# Designing a minibinder for a DUF1918 domain protein

A surface that mixes charged and nonpolar groups poses a double problem: a binder must cover the greasy patches without stripping water from charges that it cannot pair. This site, on a DUF1918 domain-containing protein from Bifidobacteriaceae, is such a surface. Its strands and loops set arginine, lysine and aspartate beside valine, proline and phenylalanine.

Target sequence: MTLPRQIPAGARVVVRITEGVDPADGRMKFRDFVGHVTSWDGYTLELVRDPAANGSRPAQNVTIHQEQIATLKPVPERPKTQPRP

Starting minibinder, 87 residues: SNNLSGTYNWGGILVKYTDKDLMDLYILGLEAARLVENGYYSKDALFDLLDALIHTFAMFKDKAKDPKLVKQYLKDIKRIKKIFEQQ

The two are predicted to dock like this:
């Protein structure tokens, strides 16, 4: 898996992290975050998770370590108004 | 327009999306939907992901090497979202 060396502050990403293999069924457990990067130093990713569109969950600060990351992909900004930092 | 074929401006960096990158995103969406059905993933997080994928596929559907395939990804992800909205 190849992680970028540089991610601009404010860039929007989807990040999938692994939570290990479920021993009962052999499936990989994972969790996804969509949000805006605050910082990336090659080891620790700090991001602000986007709030839920329906208002049920506010924006959240999330700290992710590089060894947890299964996939990280850039995604474009929403097509409407510009998001605020 | 600031976008070249298969590229877009990502926080000041020009990013090139390949057709493989779009397929990888589509697979992420399918895998997430399967995990929600099995209780390993929250439905709330699924909608966040699916909305981001819909925006991405809509942006690149006319720019990809295979636009019909990307249009199909878009259609599939929208259908998945609608199914989970009805639950």
């Amino acid at each position: 898996m190849t992680l970028p060396r540089q991610i601009p502050a404010g860039a929007r990403v989807v990040v999938r992290i692994t939570e290990g293999v479920d021993p009962a069924d052999g499936r990989m457990k994972f969790r996804d975050f969509v949000g805006h990067v605050t910082s990336w130093d090659g080891y620790t990713l700090e991001l602000v998770r986007d709030p839920a569109a329906n208002g049920s969950r506010p924006a959240q600060n999330v700290t992710i370590h590089q060894e947890q990351i299964a996939t990280l992909k850039p995604v474009p900004e929403r097509p409407k108004t510009q998001p605020r930092p | 327009s600031n976008n070249l074929s298969g590229t877009y401006n990502w926080g000041g960096i020009l990013v090139k999306y390949t057709d493989k990158d779009l397929m990888d995103l589509y697979i992420l969406g399918l895998e997430a939907a399967r995990l929600v059905e099995n209780g390993y993933y929250s439905k709330d997080a699924l909608f966040d992901l699916l909305d981001a994928l819909i925006h991405t596929f809509a942006m690149f559907k006319d720019k990809a090497k295979d636009p019909k395939l990307v249009k199909q990804y878009l259609k599939d992800i929208k259908r998945i979202k609608k199914i989970f909205e009805q639950q």

All structures and binding effects here are model predictions, and experiments might show otherwise. Each candidate is made from, and compared with, the current lead, initially the starting design. A "position" always belongs to the binder, and residues named by letter and number belong to the target unless stated otherwise.

1. Changing N to F at position 38 and D to E at position 48 leaves predicted binding about the same. The phenylalanine, in helix 1, finds no steady partner, where asparagine grazed R27. In helix 2, the longer acid keeps the salt bridge to R57 and also reaches R49, without evident net benefit. Neither edit is kept.

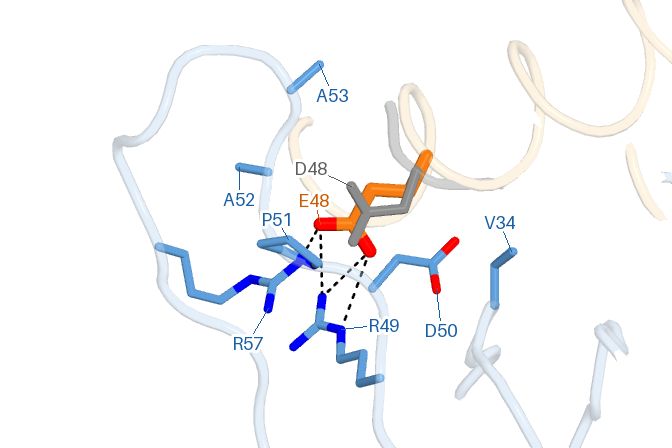
D to E at position 48 near target R49 and R57, with the old side chain gray, the new one orange and target residues blue. Only one of the repeated predictions is pictured each time, with dashes for its possible hydrogen bonds; the discussion ignores those that don't recur across predictions.

2. With L to M at position 35 and A to D at position 45, the candidate scores above the current lead. Methionine in helix 1 rests against F30, which leucine only brushed. Aspartate in helix 2 forms salt bridges with R31, R49 and R57, although binder D44 loses its own to R57. An acid plausibly suits this arginine cluster, but either edit could contribute. Both are carried forward.

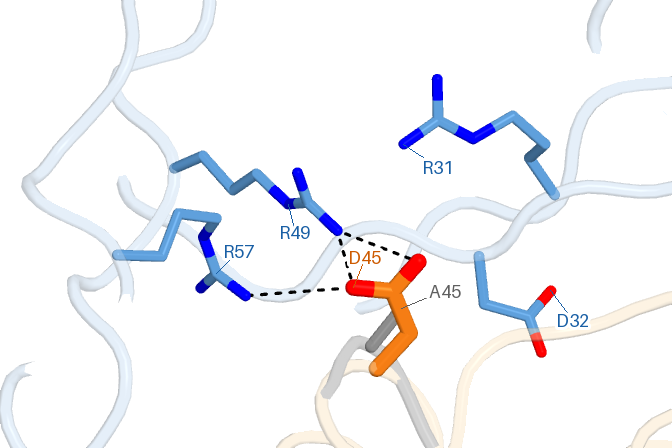
A to D at position 45, with target R31, D32, R49 and R57.

3. The edit M to W at position 59 scores level with the current lead and is dropped. Either side chain lies against P76 from helix 2, so the larger ring appears to find nothing more to cover.

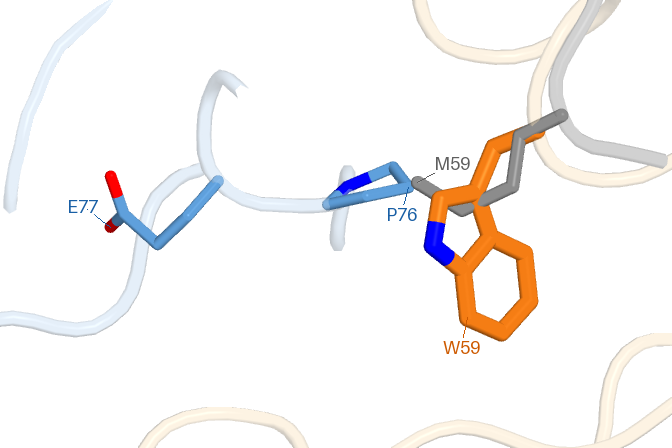
M to W at position 59, with target P76 and E77.

4. Combining G to V at position 11 with L to Y at position 28 makes little predicted difference. The loop valine settles against P8, G10 and A11. The helix 1 tyrosine adds contact with V14 and K73 and a hydrogen bond to D32. However, binder D21 and D24 lose their salt bridges to K73, perhaps offsetting the gains. The current lead stays.

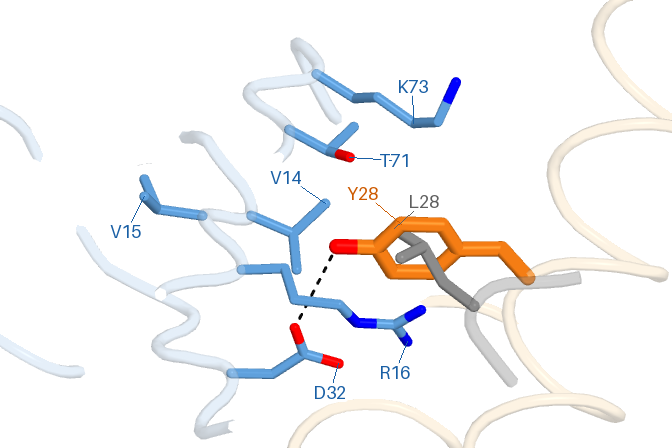
L to Y at position 28, with target V14, R16, D32, T71 and K73.

5. Together, L to D at position 28 and D to F at position 48 are predicted to destabilize the complex greatly. The new aspartate pairs with R16 and K73 but gives up leucine's contact with T71, while binder D21 and D24 lose their bridges to K73. Phenylalanine trades the R57 salt bridge for contact with D50, P51 and A52. Either exchange could be costly, and both are discarded.

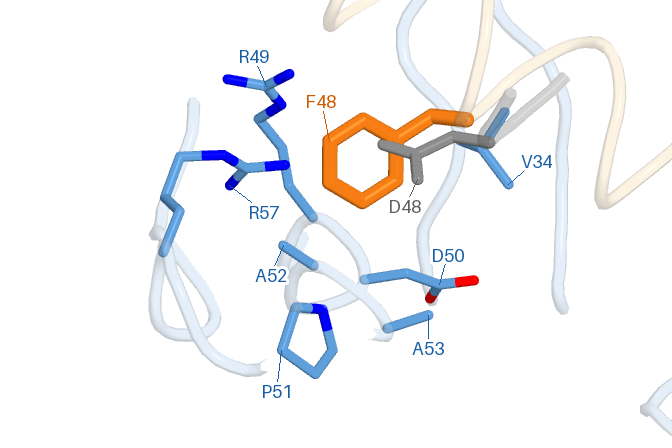
D to F at position 48, with target D50, P51, A52 and R57.

6. A candidate with M to L at position 35 and H to D at position 55 scores about even with the current lead, which stays. Leucine still meets F30. In helix 2, aspartate gains a salt bridge to R12 but loses histidine's contact with P76 and its hydrogen bond to the E77 backbone, possibly an even trade.

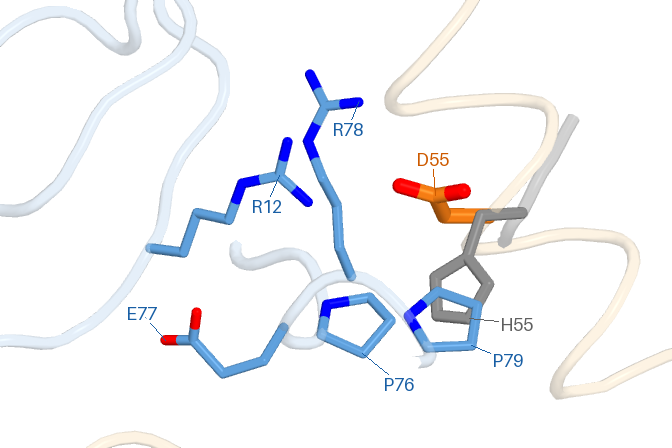
H to D at position 55, with target R12 and P76 through P79.

7. Changing W to Y at position 10 has little effect on predicted binding and is not kept. From strand 1, the smaller ring still touches I7, P8 and P74, but loses A11, V13 and the hydrogen bond to the R12 backbone. The contacts do not explain why this costs so little.

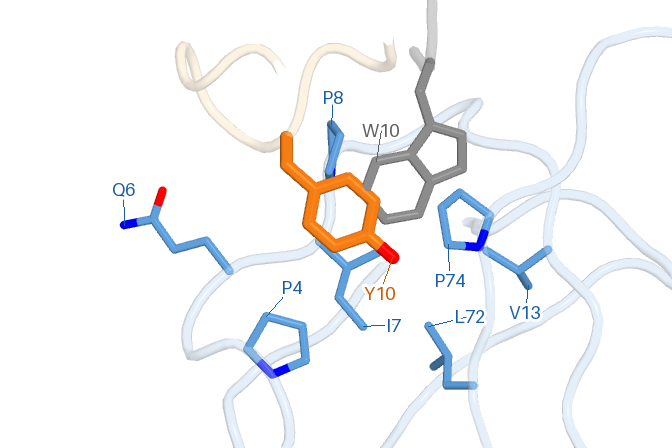
W to Y at position 10, with the old binder overlaid on the new pose near target I7, P8, V13 and P74.

8. With Y to Q at position 40 and H to D at position 55, the candidate is expected to be a much stronger binder. The loop tyrosine formed a hydrogen bond to D25. Glutamine instead lies along R27, hydrogen bonds to the M28 backbone and pairs its own backbone with that of F30. The backbones of binder N38 and G39 also bond to R27 and K29, respectively, while the aspartate retains only P79. Since the position 55 edit brought no gain in candidate 6, the loop's fit along the target strand is the likelier cause, though it is not tested alone. Both edits enter the current lead.

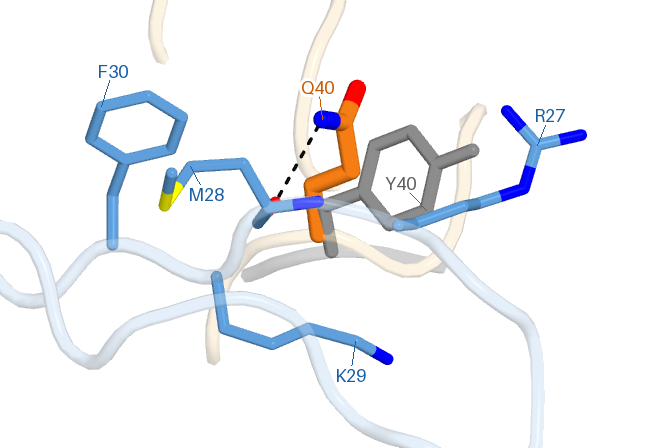
Y to Q at position 40, with the old binder overlaid on the new pose near target R27 through F30.

9. Pairing L to Y at position 28 with Y to L at position 41 leaves predicted stability essentially unchanged. The new tyrosine again reaches V14 and K73, and binder D24 again loses K73. The loop leucine stays against F30 and D32 and adds R31, but cannot make tyrosine's hydrogen bond to D32. Gains and losses may cancel, and neither edit is kept.

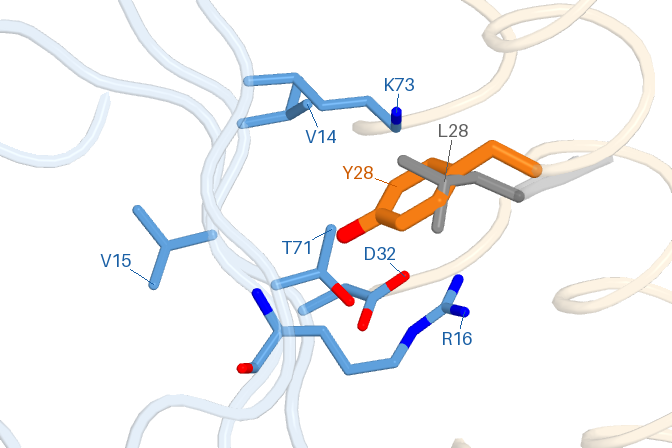
L to Y at position 28, with target V14, R16, T71 and K73.

10. The candidate carrying M to L at position 35 and A to D at position 52 scores below the current lead and is set aside. Leucine keeps F30 but loses R16. In helix 2, aspartate replaces alanine's contact with V34 by salt bridges to R12 and R78. These may not repay the cost of desolvating a charge beside valine, although the leucine could share responsibility.

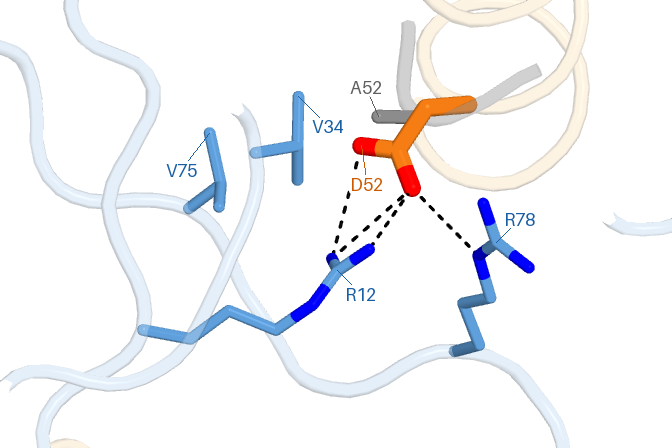
A to D at position 52, with target R12, V34, V75 and R78.

11. Introducing N to Y at position 38 and D to W at position 45 is expected to give a much weaker binder. Position 38 loses its backbone hydrogen bond to R27. Tryptophan spreads across R31, D32, F33 and R49 but cannot form the salt bridges to R31 and R49. Added surface seems a poor substitute for these polar interactions, and both edits are dropped.

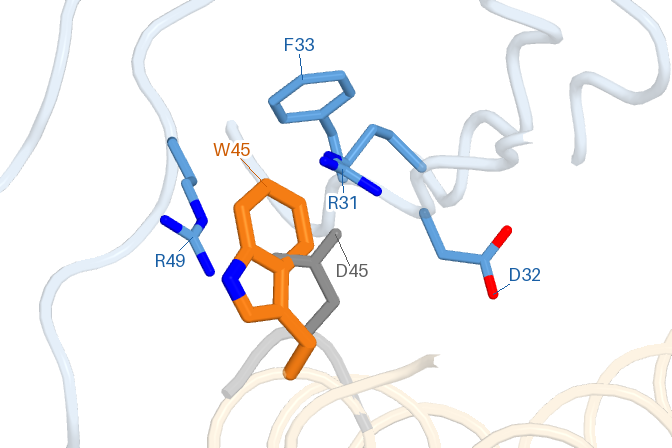
D to W at position 45, with target R31, D32, F33 and R49.

12. The edit Y to F at position 8 is predicted to stabilize the complex. This strand 1 ring now meets P74 as well as V75 and P76. Binder Y17 also reaches P76, and binder D21 regains its bridge to K73. The tyrosine had already lost its hydrogen bond to the V75 backbone in candidate 8, so removing the hydroxyl may spare an unpaired polar group a nonpolar setting. Phenylalanine joins the current lead.

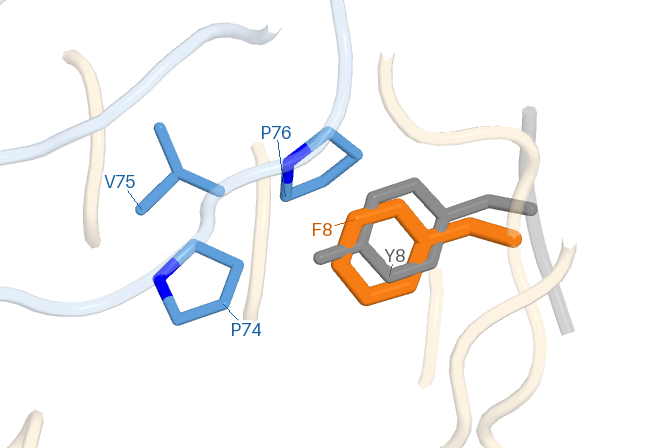
Y to F at position 8, with target P74, V75 and P76.

13. With Y to W at position 41, the candidate scores far below the current lead. Tryptophan still touches F30 and D32 but loses the hydrogen bond to D32, and binder D45 loses its packing against R31 and its bond to the D32 backbone. Leucine also lacked tyrosine's hydrogen bond yet was tolerated in candidate 9, so disruption by the bulkier ring is the likelier explanation. Tyrosine stays.

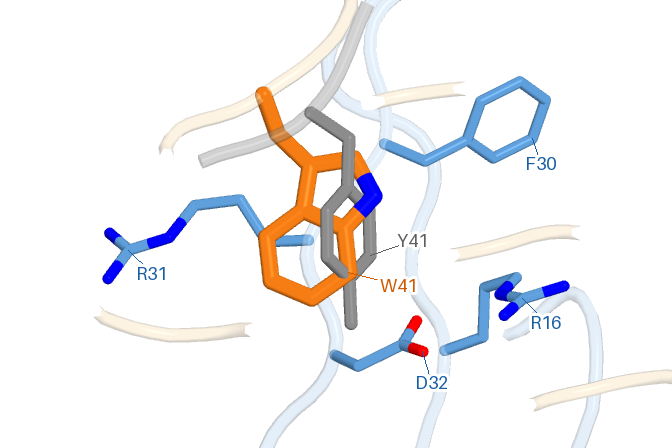
Y to W at position 41, with target F30, R31 and D32.

14. Changing G to W at position 11 is expected to weaken binding, so glycine remains. Where glycine only skimmed the target, tryptophan covers P8, G10 and A11 and hydrogen bonds to E77 and the G10 backbone. Binder Y17 loses P76, but the contacts offer no clear explanation. Since valine was tolerated in candidate 4, this loop may have a size limit.

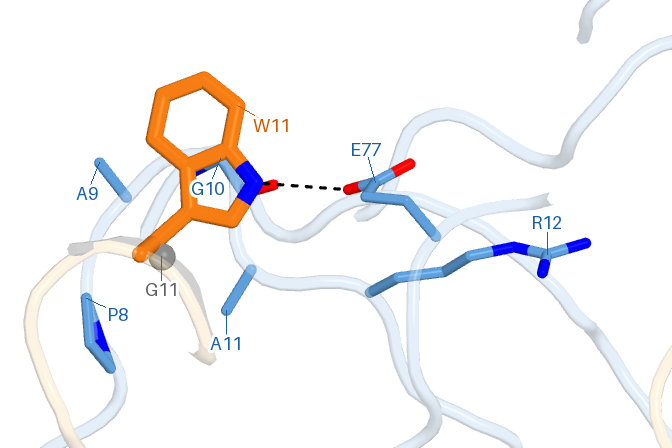
G to W at position 11, with target P8, G10, A11 and E77.

15. The combination of N to D at position 38 and A to L at position 52 scores on a par with the current lead and is not adopted. Position 38 makes a backbone hydrogen bond to R27, and leucine extends beyond V34 to V14 and V75. Read alongside candidate 10, this suggests that the valine patch accepts nonpolar bulk more readily than charge.

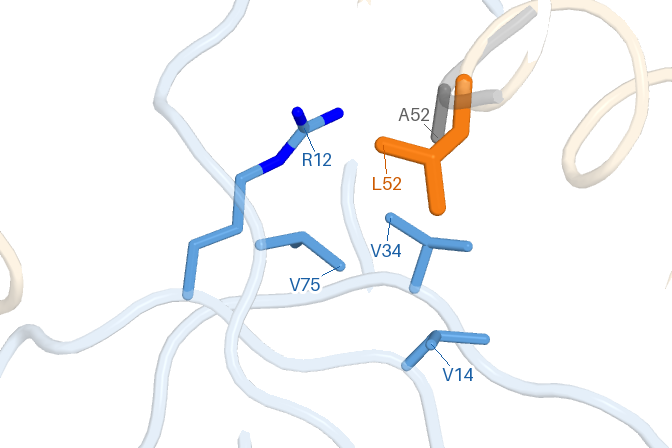
A to L at position 52, with target V14, V34 and V75.

16. Changing M to H at position 59 is predicted to be neutral, and methionine is retained. Histidine rests on P76 as methionine and tryptophan do, suggesting that this contact is undemanding about side-chain chemistry.

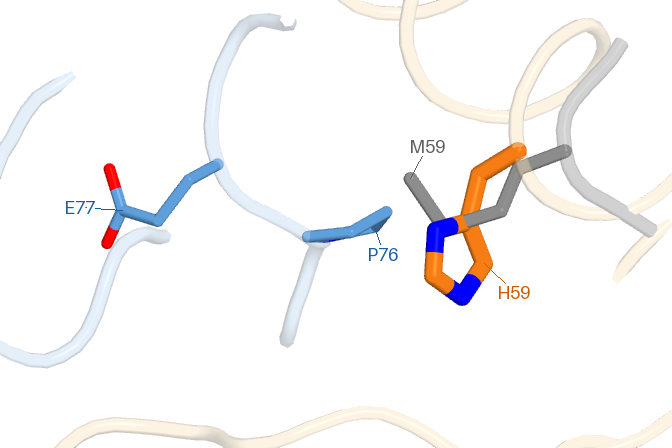
M to H at position 59, with target P76 and E77.

17. The edits F to P at position 8 and L to E at position 49 are predicted to destabilize the complex severely. Proline, a poor strand former, keeps only a glancing contact with P74, and binder W10 loses its hydrogen bond to the R12 backbone. In helix 2, glutamate gives up leucine's contact with V14 and pairs with R16, but sits close to the like charge of D32. Both edits are plausibly harmful, and neither is kept.

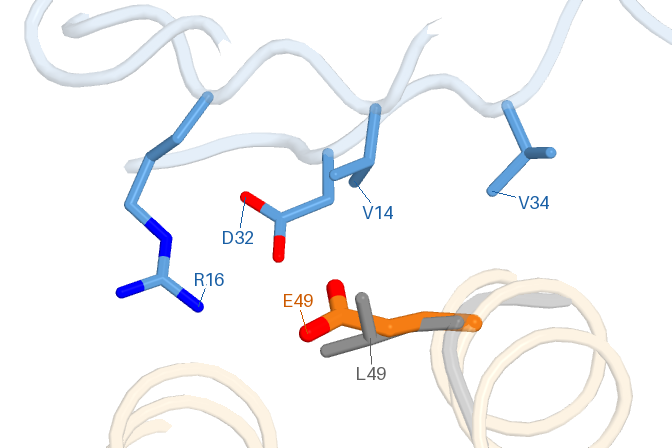
L to E at position 49, with target V14, R16, D32 and V34.

18. With K to E at position 68 and Q to N at position 86, the candidate scores much like the current lead, which stays. Both positions lie in helix 3 and make no lasting contact with the target before or after, which probably explains the result.

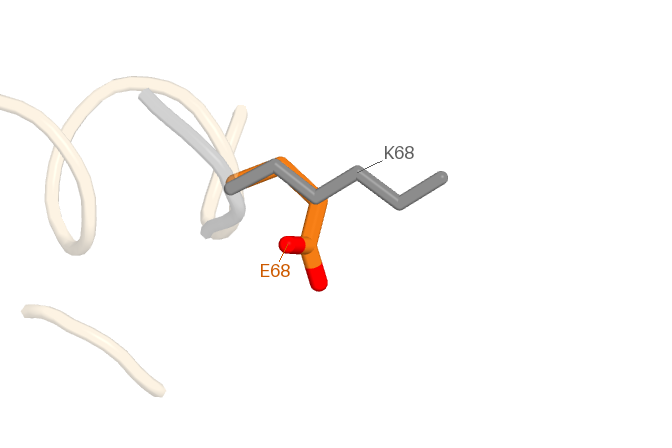
K to E at position 68, with no target residue near enough to draw.

19. The edit D to R at position 45 is expected to produce a far weaker binder and is rejected. Arginine keeps the hydrogen bond to the D32 backbone but puts positive charge beside R31 and R49, where aspartate formed salt bridges. This single edit gives the clearest support for charge complementarity at this position.

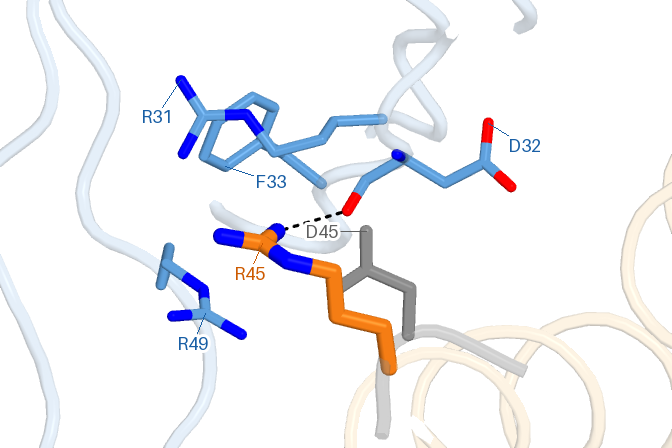
D to R at position 45, with target R31, D32, F33 and R49.

The best design overall is candidate 12, which scores far above the start. It carries Y to F at position 8, L to M at position 35, Y to Q at position 40, A to D at position 45 and H to D at position 55.

Final sequence: SNNLSGTFNWGGILVKYTDKDLMDLYILGLEAARMVENGQYSKDDLFDLLDALIDTFAMFKDKAKDPKLVKQYLKDIKRIKKIFEQQ

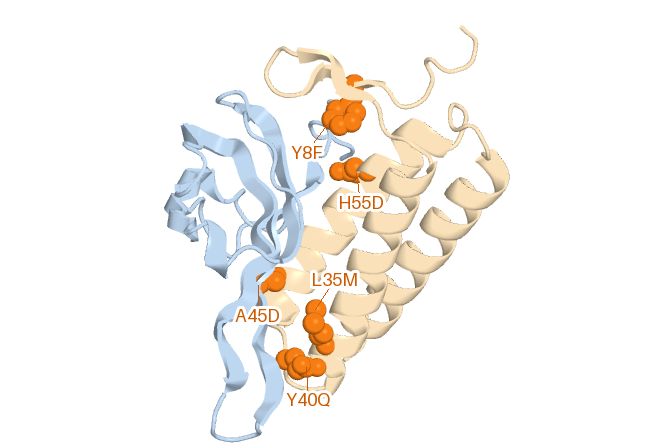
The final complex, with the target pale blue, the binder pale orange and side chains that differ from the start shown as orange spheres.

Against this target, the predictions favor acids facing the basic residues: above all aspartate at position 45 for R31 and R49, with either acid at position 48 for R49 and R57. Acids at positions 21 and 24 pair with K73, and glutamate at position 31 with R16, though these are never varied. In the loop beside R27 through D32, the predictions favor glutamine at position 40, tested only alongside aspartate at position 55, and tyrosine or possibly leucine at position 41.

For the nonpolar patches, they favor phenylalanine at position 8 against P74 through P76, an aromatic ring at position 10, and leucine or tyrosine at position 28. Methionine at position 35 covers F30, while leucine at position 49 and alanine or leucine at position 52 meet the valines. Position 59 is permissive.

The predictions argue against arginine at position 45 and tryptophan at positions 11 and 41. Paired edits also cast doubt on proline at position 8, aromatic rings at positions 45 and 48, and acids at positions 28, 49 and 52, even where those acids find a salt bridge.